Binding a nanobody to the RuvABC endonuclease subunit

A surface that mixes nonpolar side chains, charges and exposed backbone poses a chemical problem: a binder must cover the greasy parts while giving buried polar groups partners to replace the water they lose. Here that surface belongs to the Holliday junction resolvasome RuvABC endonuclease subunit from Bradyrhizobium, and the binder is a 116-residue nanobody.

Target sequence: MTNDHRSLLVLSIYLNTRGFAFVVFEGQLSPYDWGIRETRGPRKGKRCLPRISQVIDRYAPDVLVIQDTSEQGTRRAGWISKLNGSIAGLAKDRAIPVCAYSRDQVRRALECYGCPNKQGLAEVIAKHIPAFEQYVPPPRKPWMSEDRRMGLFDAAALALLFFQSADTSAR

Starting nanobody: EVQLVESGGGLVQPGRSLTLSCAASGFTFRTGLAGWYRQAPGKQRELVAAIYGPHLFYADSVKGRFTISRDNAKNSIYLQMNSLRPEDTALYYCAARNVETGQKYWGQGTQVTVSS

The predicted pose of the binder on its target:
């Protein structure tokens, strides 16, 4: 039989123009590990994929949660959509179930927490997961690009949405 | 002790249907991650379908043809397999993971053969 004595491991991965962020939850609101991985220079997708593969293999998650980019059209960089598809393929090769959430589903999660924006969601997450408090970025001015640390909270939001849905159904 | 018992396999013609069942003792499907995996000769074991709470997962090769479901009263999961094809031929395993202990459990498998 398996020698796994851990709780359910959920790995969430969020891609952005800077690279990727990930969180490994050992149950709801119980982070086991996390990271923000920036990638600079050309061919970011090709350079991110081996690092993402290493994360998946290191933690051998029970479920992978990712973005659903199928309906974003040309609003995202093409390499992000391709990389997201490649990540789903890595999970498939390892017989890991994949749950994907669209931008609208994530937006609805923000509304459920009463958060007006990503900054508010990051602050709420940090309140419930103190280890993430140090990663809360300063509030963004309209002319500023998104802080690289926000990706951590985007990844966490994906996992929270997954757990929130499971809790409702478990009744 | 946790036990998973599969049933419902057999030999069927292409285009026909089968329903696989997996009954559990010592484990509750209502709150756990559970699913169906299959392995054809010479191939890696692959996920066919899984269920966790309201979340349903399907391999691309079976979407629209197979349906996983759970009956909490009977503590069982099912795989309804419609429009079967020869490439669905495999040994099908029920698997479950206890979310509190982290242990995974596997059934012995039930053979599905799709042949003219």
């Amino acid at each position: 039989m398996t020698n796994d004595h851990r709780s359910l491991l959920v790995l969430s991965i969020y891609l952005n123009t800077r690279g990727f962020a990930f969180v490994v939850f050992e149950g709801q609101l119980s982070p086991y590990d996390w990271g923000i991985r920036e990638t600079r220079g050309p061919r970011k997708g090709k350079r991110c994929l081996p690092r993402i593969s290493q994360v998946i293999d290191r933690y051998a998650p029970d479920v992978l949660v990712i973005q659903d980019t199928s309906e974003q059209g040309t609003r995202r960089a093409g390499w992000i959509s391709k990389l997201n598809g490649s990540i789903a393929g890595l999970a498939k090769d390892r017989a890991i179930p994949v749950c994907a959430y669209s931008r609208d589903q994530v937006r609805r999660a923000l509304e459920c927490y009463g958060c007006p924006n990503k900054q508010g969601l990051a602050e709420v997450i940090a309140k419930h997961i103190p280890a993430f408090e140090q990663y809360v970025p300063p509030p963004r001015k309209p002319w500023m690009s998104e802080d690289r640390r926000m990706g951590l909270f985007d990844a966490a939001a994906l996992a929270l949405l997954f757990f929130q849905s499971a809790d409702t159904s478990a009744r | 002790e946790v036990q998973l018992v599969e049933s419902g396999g057999g030999l069927v013609q292409p285009g026909r249907s089968l329903t696989l069942s997996c009954a559990a003792s010592g484990f509750t499907f209502r709150t756990g991650l559970a699913g169906w995996y299959r392995q054809a000769p010479g191939k890696q074991r692959e996920l066919v379908a899984a269920i966790y709470g309201p979340h349903l997962f399907y391999a691309d090769s079976v979407k629209g043809r197979f349906t996983i479901s759970r009956d909490n009263a009977k503590n069982s999961i099912y795989l309804q397999m419609n429009s079967l094809r020869p490439e669905d031929t495999a040994l099908y395993y029920c698997a479950a993971r206890n979310v509190e202990t982290g242990q995974k459990y596997w059934g012995q498998g039930t053979q599905v053969t799709v042949s003219s």

Every structure and outcome below reflects a computed view of the interface, and none is a laboratory measurement. Each mutant is made from, and compared with, the best design so far, called the parent sequence. Residues are numbered sequentially along each chain.

Per the model, H55Y/K104R probably impairs recognition of the target severely. In the parent, His55 of CDR2 hydrogen-bonds to the backbone of target Phe162 and rests against that residue and Ala166, while Lys104 of CDR3 has no steady partner. The mutant cannot be placed reliably. Tyrosine may be too long for the histidine's space, although the substitutions are not tested separately.

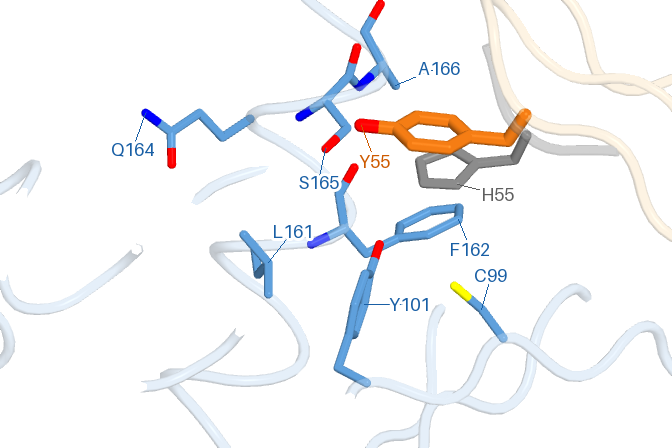
H55Y overlaid on the parent pose near target Phe162, Ser165 and Ala166, with the old side chain gray, the new one orange and target residues blue. These views use one predicted model apiece and draw its polar contacts as dashes; a bond that most other predictions lack is treated as absent in the text.

The short version for R97D/K104Q: much worse predicted binding. Arg97 of CDR3 forms a salt bridge with target Asp62, despite lying near the positive target Arg6. No dependable complex emerges for the mutant. Aspartate would turn the bridge into a repulsion, a plausible cause, though K104Q may contribute.

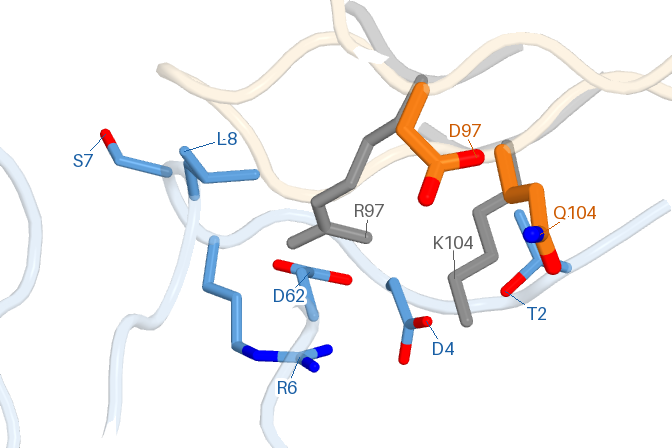
R97D/K104Q overlaid on the parent pose near target Asp4, Arg6 and Asp62.

The Y52F mutant's predicted affinity sinks far below that of the parent sequence. Tyr52 of CDR2 lies against target Leu8 and Phe162. Phenylalanine keeps the ring and loses only the hydroxyl, yet the binder's position becomes uncertain. Those packing contacts do not explain so large an effect.

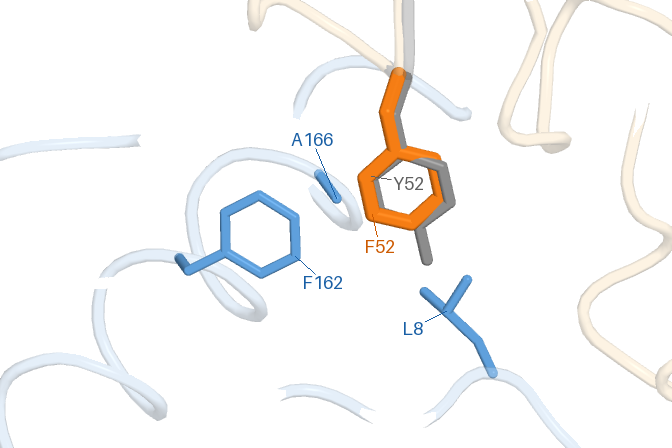
Y52F beside target Leu8, Phe162 and Ala166.

Per the model, Y52N/F57W probably weakens recognition greatly. Phe57, also in CDR2, covers a largely nonpolar patch of target Val63, Pro97, Val98 and Cys99. Tryptophan may crowd that patch, while asparagine removes the ring at binder position 52. Either could explain why no clear docking arrangement remains.

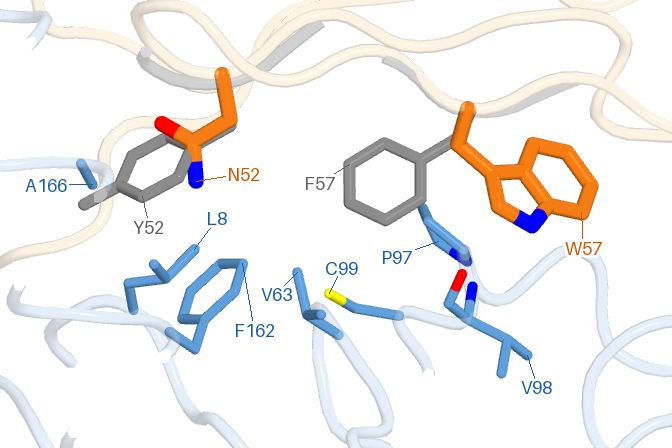
Y52N/F57W on the parent pose, with target Leu8, Val63, Pro97 and Phe162.

The short version for G102W: binding is expected to be far worse. Gly102 of CDR3 only grazes target Arg6, and the mutant has no trustworthy placement. A residue with little contact can still matter: glycine may leave necessary room or permit a loop shape that tryptophan resists.

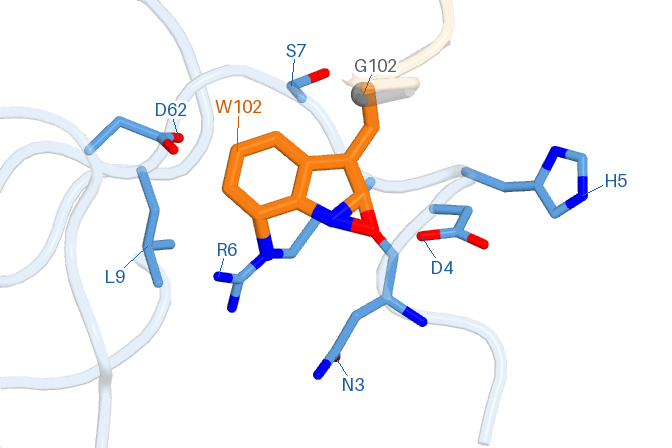
G102W near target Asp4, His5 and Arg6.

With L33V, modelled affinity falls far below the parent's. Leu33 of CDR1 touches target Leu8 and Asp62, whereas the valine mutant gives no convincing complex. Valine is also nonpolar, but it is shorter and branches closer to the backbone, so reach and shape appear to count here.

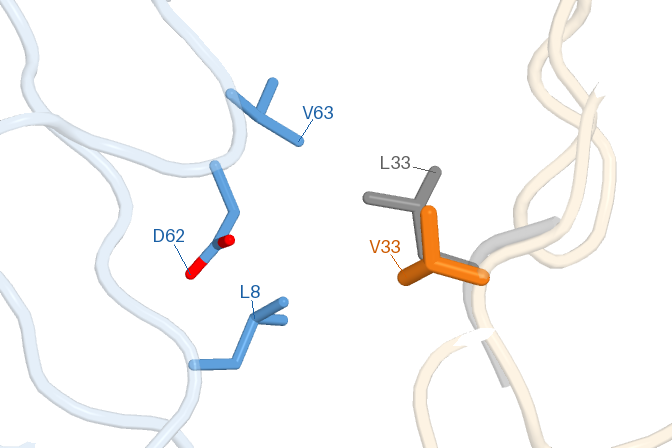
L33V beside target Leu8, Asp62 and Val63.

Per the model, G53R/F57P probably impairs recognition drastically. Gly53 of CDR2 just brushes target Ser169, and arginine adds bulk and charge there. Proline takes the aromatic ring off the patch around target Pro97 and constrains the binder's backbone. The mutant's orientation is unresolved, and either substitution could be responsible.

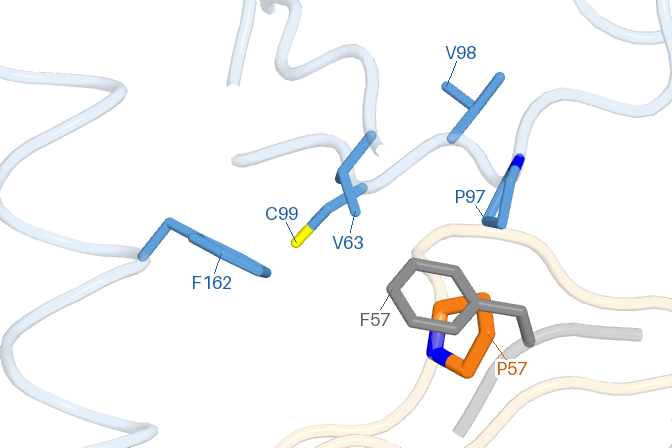
F57P on the parent pose, with target Val63, Pro97, Val98 and Cys99.

The short version for Y52R: binding is predicted to be much weaker. A flexible, charged side chain replaces the ring against target Leu8 and Phe162, and no reliable fit is found. Those nonpolar neighbors presumably offer little compensation for stripping water from arginine.

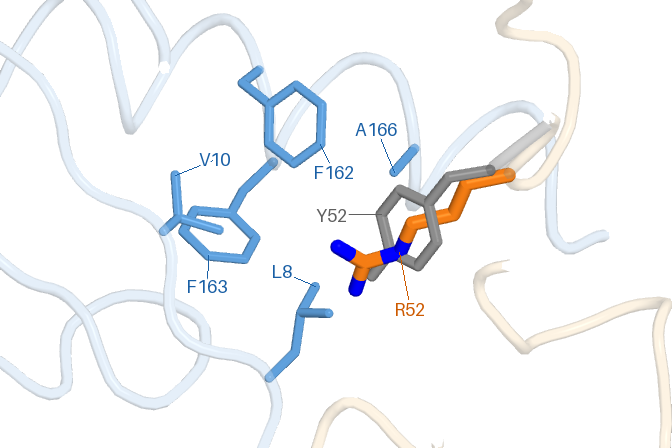
Y52R on the parent pose near target Leu8, Phe162 and Phe163.

The Y52Q/R97F mutant's expected affinity drops far below the parent's. Glutamine gives up the ring facing target Leu8 and Phe162, and phenylalanine cannot form a salt bridge with target Asp62. Both losses may matter, but the complex is too uncertain to show new contacts. The starting nanobody remains the parent sequence.

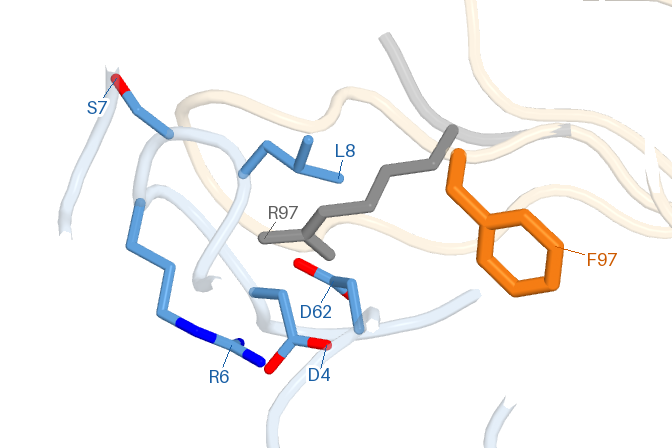
R97F on the parent pose near target Asp4, Arg6 and Asp62.

Per the model, G32S probably enhances recognition of the target. Neither glycine nor serine at this CDR1 position contacts the target steadily, so contacts do not explain the gain. Serine allows fewer backbone conformations and might steady the loop carrying Leu33. G32S is carried forward.

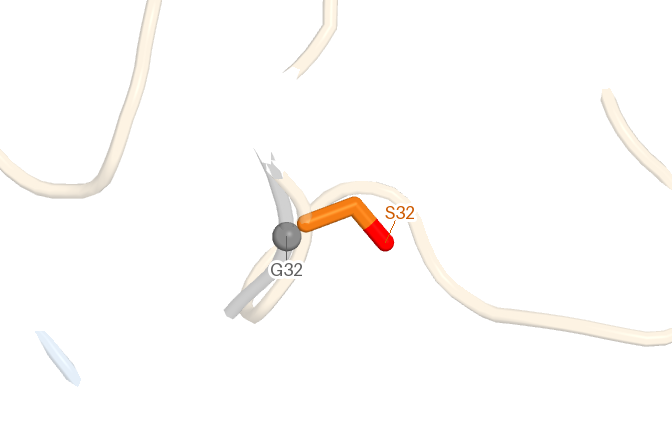
G32S, with no target residue close enough to be drawn.

The short version for Q103G: better predicted binding. Gln103 of CDR3 leans on target His5, whereas glycine only skims Asp4, His5 and Arg6. Removing the side chain may let the backbones meet more comfortably; consistent with this, binder Lys104 makes a main-chain hydrogen bond with target Asp4 in this mutant. The parent sequence becomes G32S/Q103G.

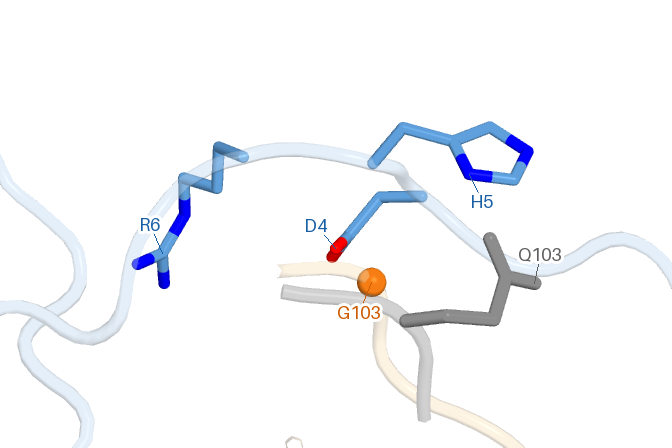
Q103G beside target Asp4, His5 and Arg6.

The L33H/K104Q mutant's predicted affinity sinks far below that of this parent, and both substitutions are dropped. Histidine puts a polar ring where Leu33 meets target Leu8 and Asp62, and no credible placement results. Lys104 bonds to target Asp4 through backbone atoms that glutamine also has, so position 33 is the likelier cause, though this pair cannot establish it.

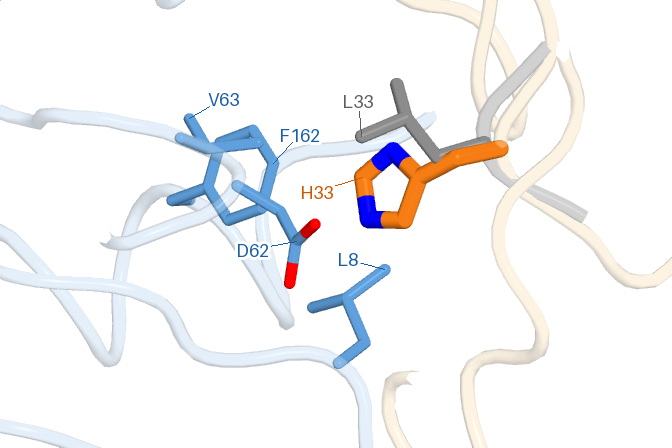
L33H on the parent pose near target Leu8, Asp62 and Val63.

Per the model, P54V/Y105Q probably leaves recognition of the target about the same. Pro54 of CDR2 sits against target Ala166, while valine makes only glancing contact with Ser165 and Ala166. In CDR3, glutamine loses the contact of Tyr105 with target Asn3. Elsewhere, binder Leu33 gains packing with target Pro97, as do binder Tyr52 and His55 with Ala166. However, binder Arg97 loses a salt bridge to target Asp4 and packing with Arg6, and binder Val99 leaves target Leu8. These changes seem to cancel, and the parent is kept.

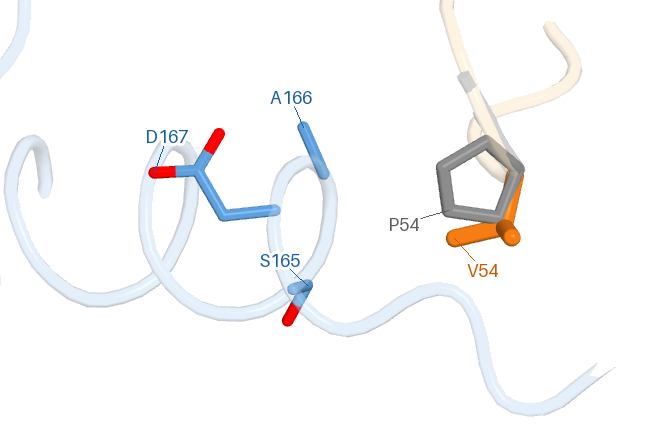
P54V beside target Ser165, Ala166 and Asp167.

The short version for P54A/H55V: binding is expected to improve. Unlike proline, alanine has a backbone NH, and binder Ala54 forms a main-chain hydrogen bond with target Ala166. Val55 gives up histidine's hydrogen bond to target Phe162 but nestles against Phe162, Ser165 and Ala166. Binder Tyr52 also gains contact with target Ala166 and Thr168, while Arg97 loses a hydrogen bond to the backbone of target Arg6 and Val99 parts from target Leu8. A closer fit along the helix plausibly outweighs the losses. Neither substitution can be credited alone, and both join the parent sequence.

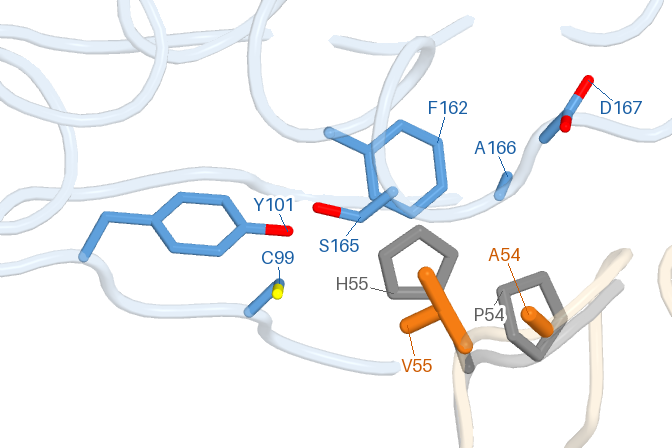
P54A/H55V beside target Phe162, Ser165 and Ala166.

The A54G mutant's computed affinity stays roughly level with the parent's. Glycine loses the hydrogen bond to target Ala166 and only lightly meets Ser165, Ala166, Ser169 and Ala170. Meanwhile, binder Arg97 regains its bond to target Arg6, and binder Val99 returns to target Leu8, which may compensate. Ala54 is retained.

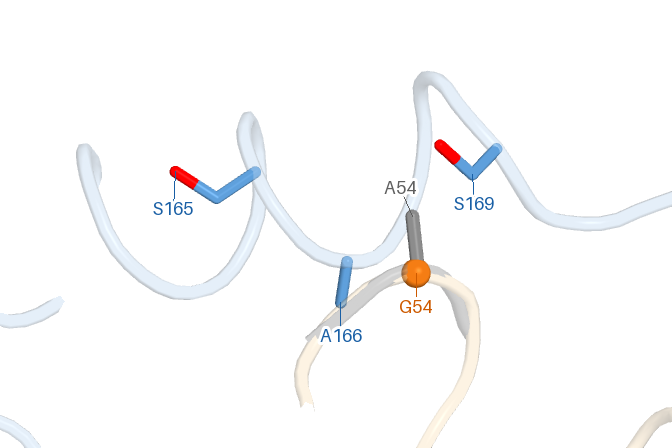
A54G near target Ser165, Ala166 and Ser169.

The best design overall is G32S/P54A/H55V/Q103G. It is predicted to bind far better than the start, and its interface is modelled with confidence.

Final sequence: EVQLVESGGGLVQPGRSLTLSCAASGFTFRTSLAGWYRQAPGKQRELVAAIYGAVLFYADSVKGRFTISRDNAKNSIYLQMNSLRPEDTALYYCAARNVETGGKYWGQGTQVTVSS

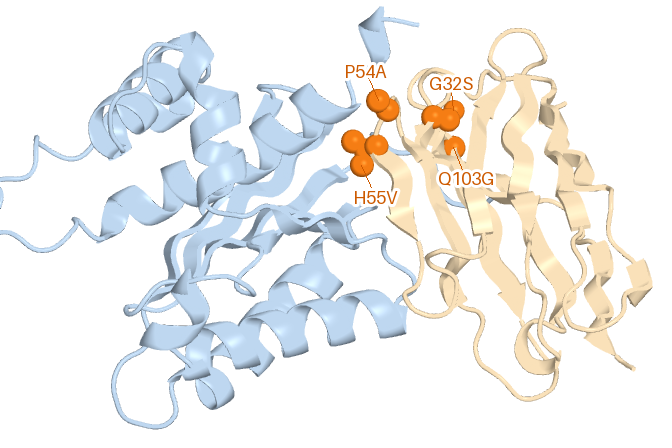
The whole final complex, with the target pale blue, the binder pale orange and side chains that differ from the start as orange spheres.

For this target, the predictions favor a closely fitted nonpolar center. Binder Leu33 meets target Leu8, Asp62 and Val63; Tyr52 spans target Leu8 and the helix bearing Phe162; and Phe57 covers target Val63 and Pro97 through Cys99. Framework Tyr37 and Leu47 extend the packing to target Ala95, and Gln44 hydrogen-bonds to the backbone of target Asp93, though these framework positions are untested. A positive Arg97 pairs with target Asp4 and Asp62.

Around that center, the predictions favor small side chains: serine at binder position 32, alanine or glycine at 54 alongside valine at 55, and glycines at 102 and 103, where Gly102 bonds backbone to backbone with target Arg6. They argue against bulk at 102 and against even conservative replacement of Leu33 or Tyr52. On the less direct evidence of paired substitutions, they also disfavor tyrosine at 55, replacing Phe57 and removing the positive charge at 97.